Our target is a bacterial Ig-like domain-containing protein.

Here is its sequence: LDKDAHKPTVNKPGSGETNVTGKGTPGDEIIITDGKGKEIGKGTVDSEGNFDVKTDRPLEPNEVITITPQTDGKA

And here is the starting antibody Fv, with its heavy chain (HC) and light chain (LC) each numbered sequentially: VH: EVQLVQSGAEVKKPGASVKVSCKASGYNFTDDAMHWVRQAPGQGLEWIGGIDFEIGITIYRRKFQGRVTMTADTSTSTVYMELSSLRSEDTAVYYCAREVHHGLLYWGQGTLVTVSS VL: DVQVTQSPSSLSASVGDRVTITCRSSQSLLDSDGINFLSWYLHKPGKAPQLLIYEASNRASGVPDRFSGSGSGTDFTLTISSLQPEDFATYYCMQYYYIPLTFGQGTKVEIK

Here is the predicted structure of the unmutated complex.
Amino acid sequence: LDKDAHKPTVNKPGSGETNVTGKGTPGDEIIITDGKGKEIGKGTVDSEGNFDVKTDRPLEPNEVITITPQTDGKA
Amino acid sequence: EVQLVQSGAEVKKPGASVKVSCKASGYNFTDDAMHWVRQAPGQGLEWIGGIDFEIGITIYRRKFQGRVTMTADTSTSTVYMELSSLRSEDTAVYYCAREVHHGLLYWGQGTLVTVSS
Amino acid sequence: DVQVTQSPSSLSASVGDRVTITCRSSQSLLDSDGINFLSWYLHKPGKAPQLLIYEASNRASGVPDRFSGSGSGTDFTLTISSLQPEDFATYYCMQYYYIPLTFGQGTKVEIK
């Protein structure tokens, strides 16, 4: 049992899927952008710190995406 | 032997950009995420963002969004952090750090970036 | 941001003293497999930070056994059982469970 193995706090979907999941600050907005800086997904972190953001298209193979957590409203 | 060697100190004027490099050796650098952390004079450590090569994601802290770009060149095992629209408060030592099993185990030597008019 | 707050901000101690530093997280850092995503670092001027403790309680390779970490969930402690002259430094906790990753504000340990 590999309980000490790295566990990513953010997961990119597999081929043909659109879900970007992970752990963030409850109430934050999570913005997903592609390699050209275009926003391709947006979602909110739930009260348990989970997010599940669907992209507006399937990701291409080996596509690198950028994830930016943003606090909605005031600091 | 795992090593992270960063580019040398930089002096910049406000409004310019800086690109700091971090060359990895002694491991397959795409196996683990690379993070960037800075420390301004008299301040604590501040995480800027990170890149996970295996799953192909980059994460930026919001205060740097729009000004920071993190990239890699696999042929040279080098990670880059570029910070644009520099301000005096961006004066800091910038570190790259390799994530290994829930910690930042290996660190570069640091790159001093000074932003002054 | 999930905040981690250290206490105290600074302290002075003599060689041989037992030193404790606390780190409190605004959200639980304990995952479903029982792992606490909290690490501790030592930082001296002019040097890179050094990982001391990962997963709240595991000592990194090469770190002396006088350093230990404890705690779970939201409350964590770094202990130096017998302070040595080389331990003067600033110590940071960091949470790695939630994006963005955040460091505590640091605890400066001064040797008398």

Every structure and binding outcome I describe is a prediction, not a measurement.

## HC 99 and LC 97

In the model, E to S at HC position 99, with Y to R at LC position 97, appears detrimental to binding. Originally, HC E99 grazes target H6 and LC Y97 rests against target K23. Arginine might repel that lysine, but the mutant has no reliable predicted pose, so we cannot tell. The starting design remains our reference, the best so far.

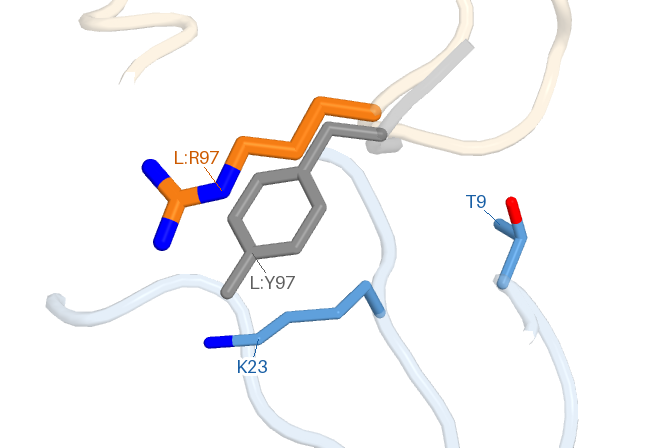
Y to R at LC position 97 near target T9 and K23, with the old side chain gray, the new one orange and the target blue. Only one of the repeated predictions is pictured each time, with dashes for its possible hydrogen bonds; some don't hold up in repeat predictions, and the text doesn't count them.

## HC 56

With G to N at HC position 56, predicted recognition of the target about equals the reference's. This CDR-H2 residue keeps its backbone hydrogen bond to target I65 and now touches target V64, while HC R62 gains a hydrogen bond to target T71. Extra contacts need not pay off, and glycine stays.

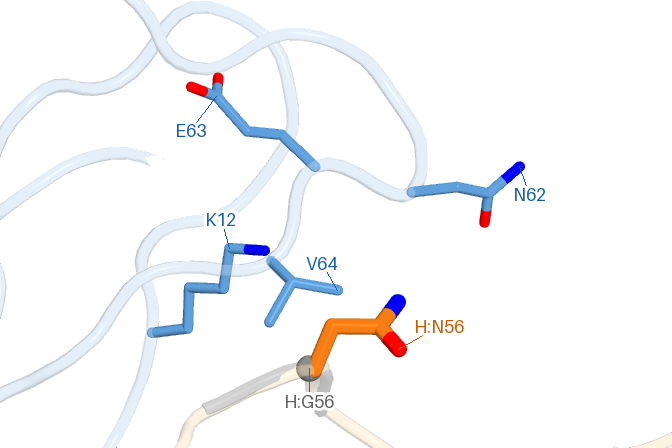
G to N at HC position 56, with target K12, N62, E63 and V64.

## HC 58

Within the binder, T to I at HC position 58 increases predicted affinity. Both residues make backbone hydrogen bonds with target I65 and I67 and lie against T66, but isoleucine also reaches V64. A larger nonpolar side chain probably covers this stretch better, even though HC I57 loses contact with target I65. This becomes the reference.

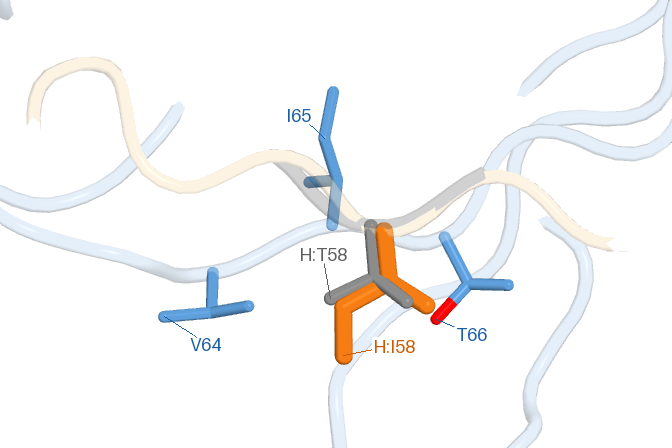
T to I at HC position 58, with target V64, I65 and T66.

## HC 56 and LC 101

Now take G to N at HC position 56 with L to F at LC position 101. Honestly, the prediction looks like an improvement. HC N56 keeps the bond to target I65, meets V64 and adds a backbone hydrogen bond to K12. LC F101 reaches target T9, where leucine had no steady contact, and HC I57 regains target I65. Asparagine alone was neutral earlier, which hints at the ring, but phenylalanine is untested alone. We carry both forward.

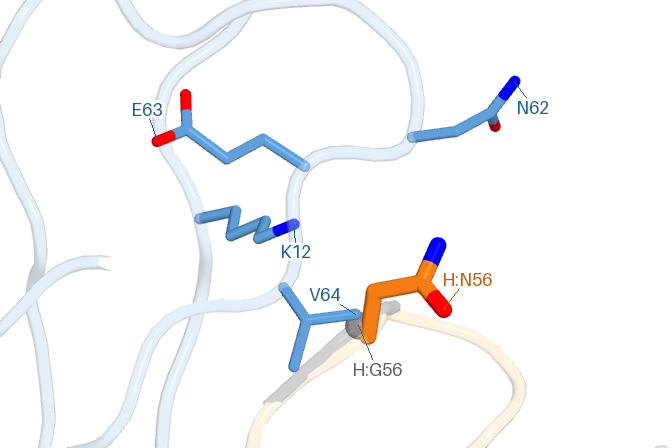
G to N at HC position 56, beside target K12 and V64.

## LC 101

F to Y at LC position 101 appears inconsequential for predicted binding. Packing against target T9 gives way to a hydrogen bond, plausibly an even trade, since threonine offers both a methyl and a hydroxyl. We keep phenylalanine.

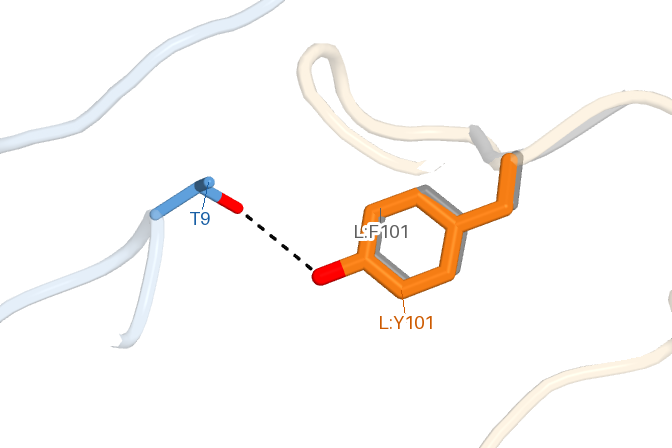
F to Y at LC position 101, with target T9.

## HC 101

In the mutant with H to N at HC position 101, modelled recognition is about level with the reference. This CDR-H3 residue goes from brushing target D2 and D4 to brushing L1 and K3, contacts probably too faint to matter. Histidine stays.

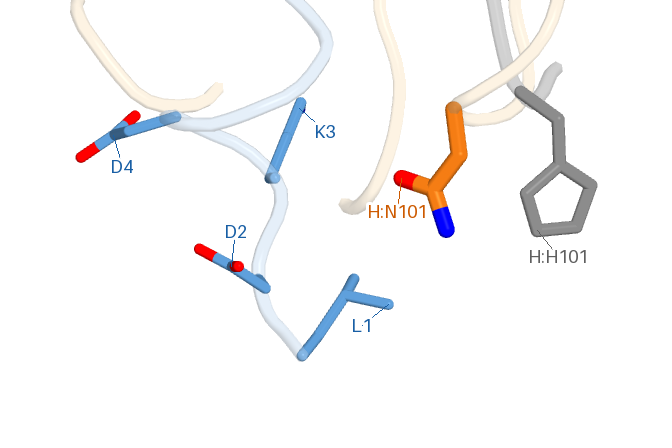
H to N at HC position 101, with target L1 through D4.

## HC 56 and LC 98

Changing N to D at HC position 56 and Y to G at LC position 98 decreases computed affinity. The aspartate forms a salt bridge with target K12 in place of the backbone hydrogen bond. In CDR-L3, however, tyrosine lay against target K23, G24 and G49, while glycine only skims T9, K23 and G24. Losing the ring is a likely cost, though this pair cannot separate the effects. We keep neither.

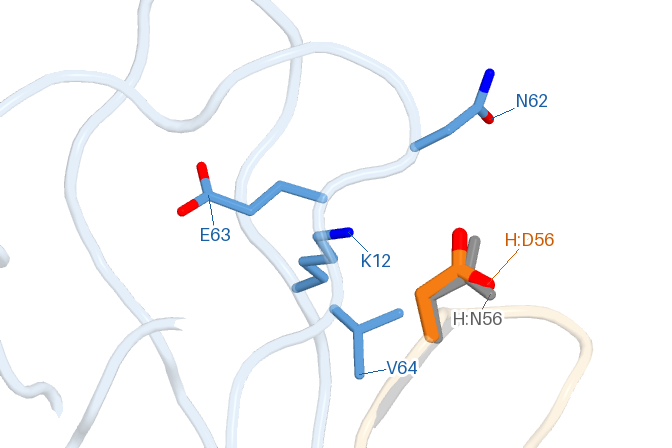
N to D at HC position 56, with target K12 and V64.

## HC 52 and LC 101

The mutant with D to Y at HC position 52 and F to Y at LC position 101 honestly looks like a wash in the model. Neither residue at HC 52 steadily touches the target, and LC Y101 again trades packing for a hydrogen bond to target T9. Despite added contacts elsewhere, including LC F37 against target T9, the reference stands.

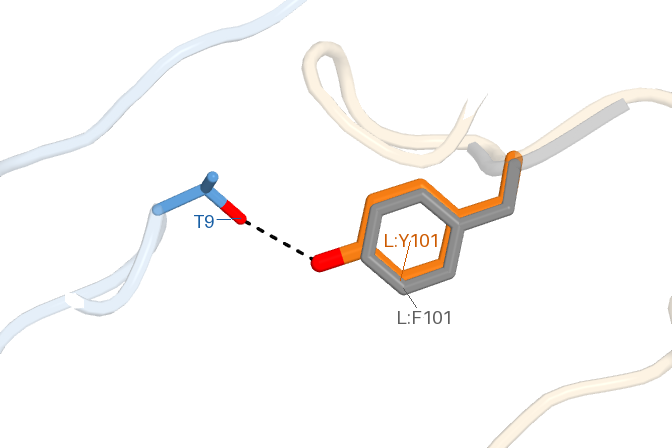
F to Y at LC position 101, beside target T9.

## LC 97 and LC 98

Y to L at LC position 97, with Y to F at LC position 98, appears to leave predicted binding about unchanged. Leucine still meets target K23, and phenylalanine still covers K23, G24 and G49. Neither tyrosine hydroxyl seems essential, but we keep the reference.

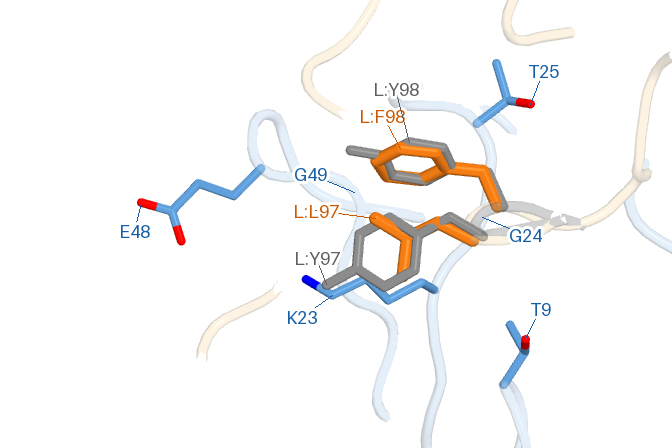
Y to L at LC position 97 and Y to F at LC position 98, with target K23, G24 and G49.

## HC 99 and LC 99

With E to I at HC position 99 and I to V at LC position 99, predicted recognition is poorer than the reference's. HC I99 gains packing against target H6. The shorter LC V99 keeps target P69 and picks up T9, but loses V10, F51 and the backbone bond with T25. I suspect it underfills a hydrophobic patch, though either mutation could be responsible. Both are dropped.

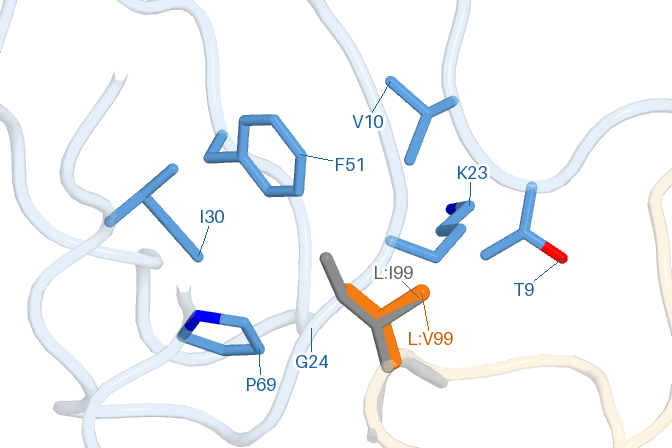
I to V at LC position 99, with target T9, V10, F51 and P69.

## LC 97

On its own, Y to L at LC position 97 does not appreciably alter the binder's expected affinity. Either side chain rests on target K23, so the hydrocarbon part of that lysine may not need an aromatic partner. Tyrosine stays.

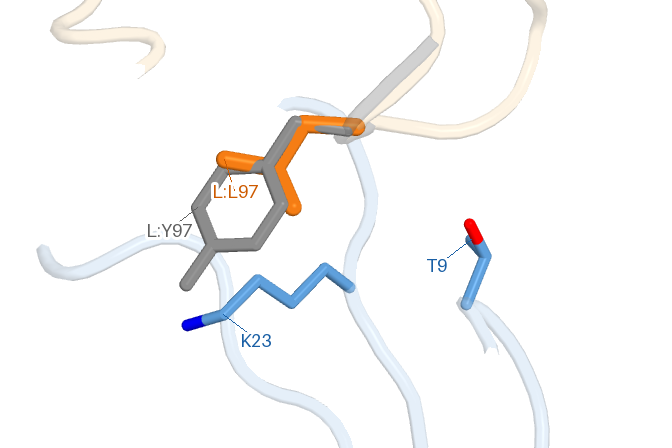
Y to L at LC position 97, with target T9 and K23.

## HC 59 and LC 33

Here we have I to W at HC position 59 and D to S at LC position 33. Honestly, the prediction looks like a big step backward. Isoleucine lightly touched target V10, I67 and P69; tryptophan presses on I67. Serine gives up the aspartate's faint contact with target K7. Elsewhere, LC V2, Q27 and I99 lose contacts with target T25, P26 and V10, respectively. Perhaps the bulky ring pushes the light chain away. We keep neither.

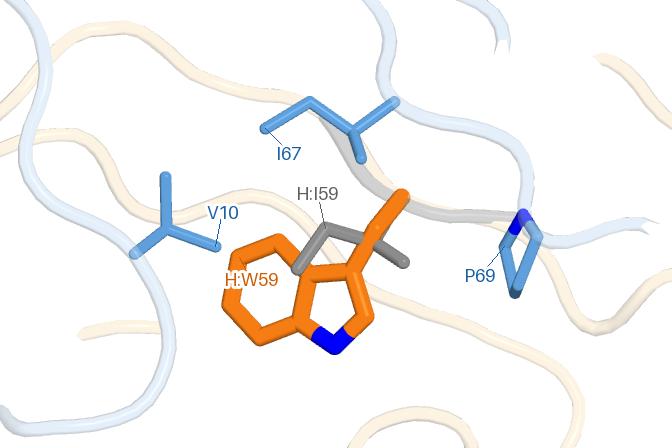
I to W at HC position 59, with target V10, I67 and P69.

## LC 32 and LC 96

S to N at LC position 32, with Y to L at LC position 96, appears beneficial to predicted binding. Before and after, LC 32 has no steady target contact and LC 96 only grazes target T9, so their own contacts don't explain it. Neighboring LC Y97 now settles against T9, suggesting an indirect effect. Both mutations enter the reference.

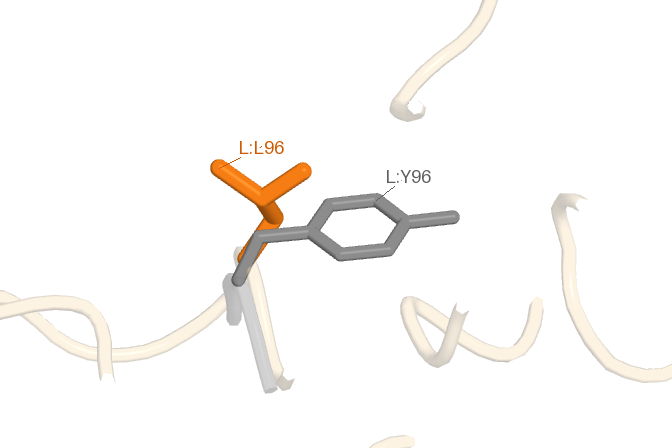
Y to L at LC position 96, with no target residue close enough to draw.

## LC 27 and LC 98

In the mutant with Q to V at LC position 27 and Y to E at LC position 98, modelled recognition is far poorer than the reference's. Valine loses target P26, and glutamate keeps K23 and G24 but loses G49. The light chain gains contacts with target T9 and T25, but CDR-H2 loses its bonds to K12 and some packing on I67. A carboxylate may be a poor substitute for the ring, though the losses could add up. The reference stands.

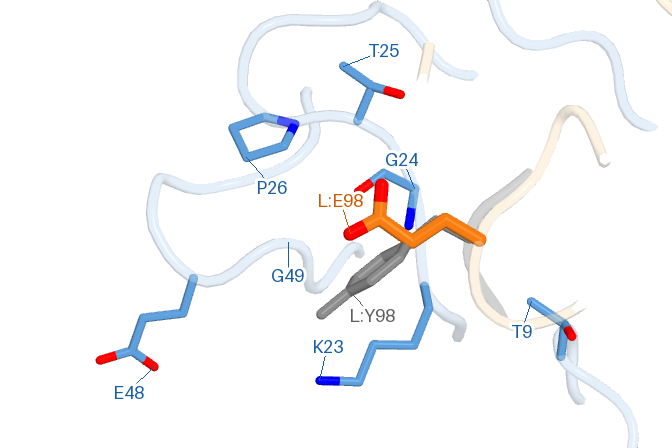
Y to E at LC position 98, with target K23, G24, E48 and G49.

## HC 57

Within the binder, I to V at HC position 57 does not noticeably alter predicted affinity. Valine loses target V10 but holds K12, I65 and I67, which apparently suffices. We retain isoleucine.

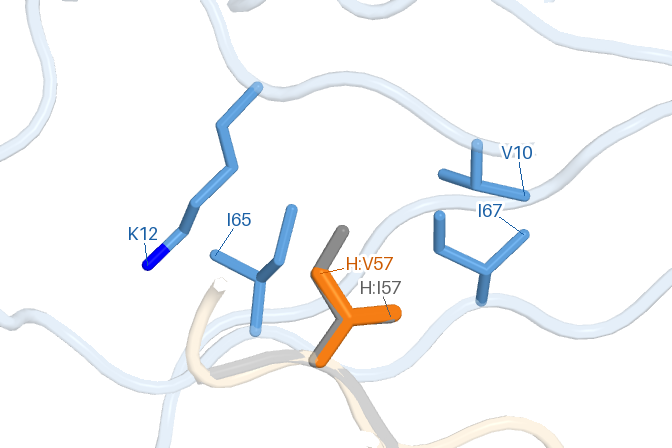
I to V at HC position 57, with target V10, K12, I65 and I67.

## LC 98

Honestly, Y to S at LC position 98 looks like a step backward in the model. Serine keeps target K23 and G24 but misses G49. Despite gains elsewhere, LC D31 loses its salt bridge to target K7, LC Y97 its packing on T9, and LC I99 its backbone bond with T25. This mutation comes alone, so it is cleaner evidence that the ring matters. Tyrosine stays.

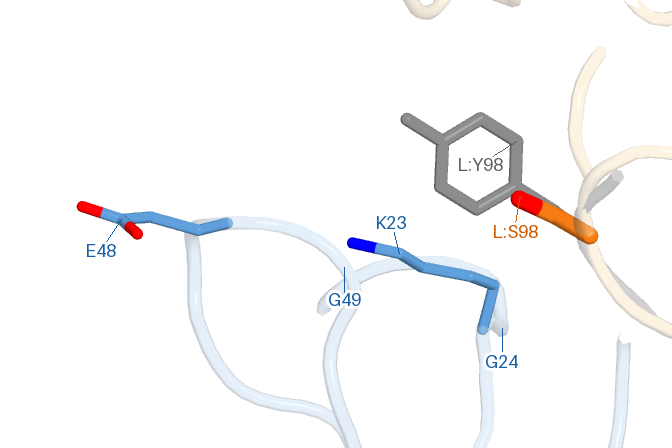
Y to S at LC position 98, with target K23, G24, E48 and G49.

## HC 101 and LC 101

H to D at HC position 101, with F to Y at LC position 101, appears inconsequential for computed binding. Aspartate just brushes target L1, where histidine had no steady contact. Tyrosine turns a light touch on target T9 into a hydrogen bond, whose benefit may be offset by shedding water. Neither is kept.

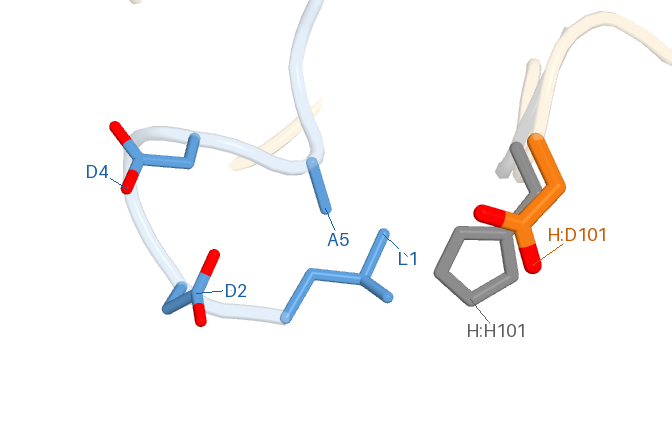
H to D at HC position 101, with target L1, D2, D4 and A5.

## What the predictions favor

The best design in this series is: VH: EVQLVQSGAEVKKPGASVKVSCKASGYNFTDDAMHWVRQAPGQGLEWIGGIDFEINIIIYRRKFQGRVTMTADTSTSTVYMELSSLRSEDTAVYYCAREVHHGLLYWGQGTLVTVSS VL: DVQVTQSPSSLSASVGDRVTITCRSSQSLLDNDGINFLSWYLHKPGKAPQLLIYEASNRASGVPDRFSGSGSGTDFTLTISSLQPEDFATYYCMQLYYIPFTFGQGTKVEIK

It carries G to N at HC position 56, T to I at HC position 58, S to N at LC position 32, Y to L at LC position 96 and L to F at LC position 101. It is predicted to bind far better than the start, with a confidently modelled interface.

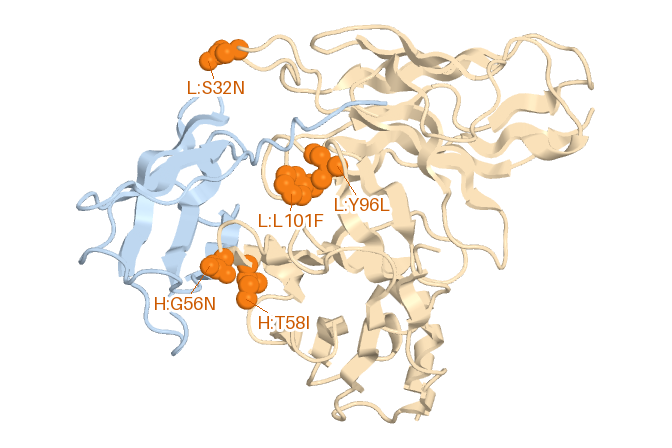
The final complex, with the target pale blue, the binder pale orange and side chains that differ from the start as orange spheres.

So what does this target want? The predictions favor two anchors, each with backbone hydrogen bonds. In one, HC 56 through 60 run along the target strand at I65 to I67. Isoleucine beats threonine at HC 58, and either isoleucine or valine serves at HC 57. In the other, LC I99 bonds with target K23 and T25 and sets its nonpolar side chain against V10, F51 and P69, while an aromatic ring at LC 98 reaches target G49.

Around these, LC D31 and D33 pair with target K7. LC 97 accepts tyrosine or leucine, and LC 101 phenylalanine or tyrosine. LC N32 and L96 are favored as a pair.

The predictions argue against small residues at LC 98. They also caution against glutamate there, valine at LC 99 and tryptophan at HC 59, though each of those came with a second mutation. Above all, they favor preserving the fit of both anchors over simply adding polar contacts.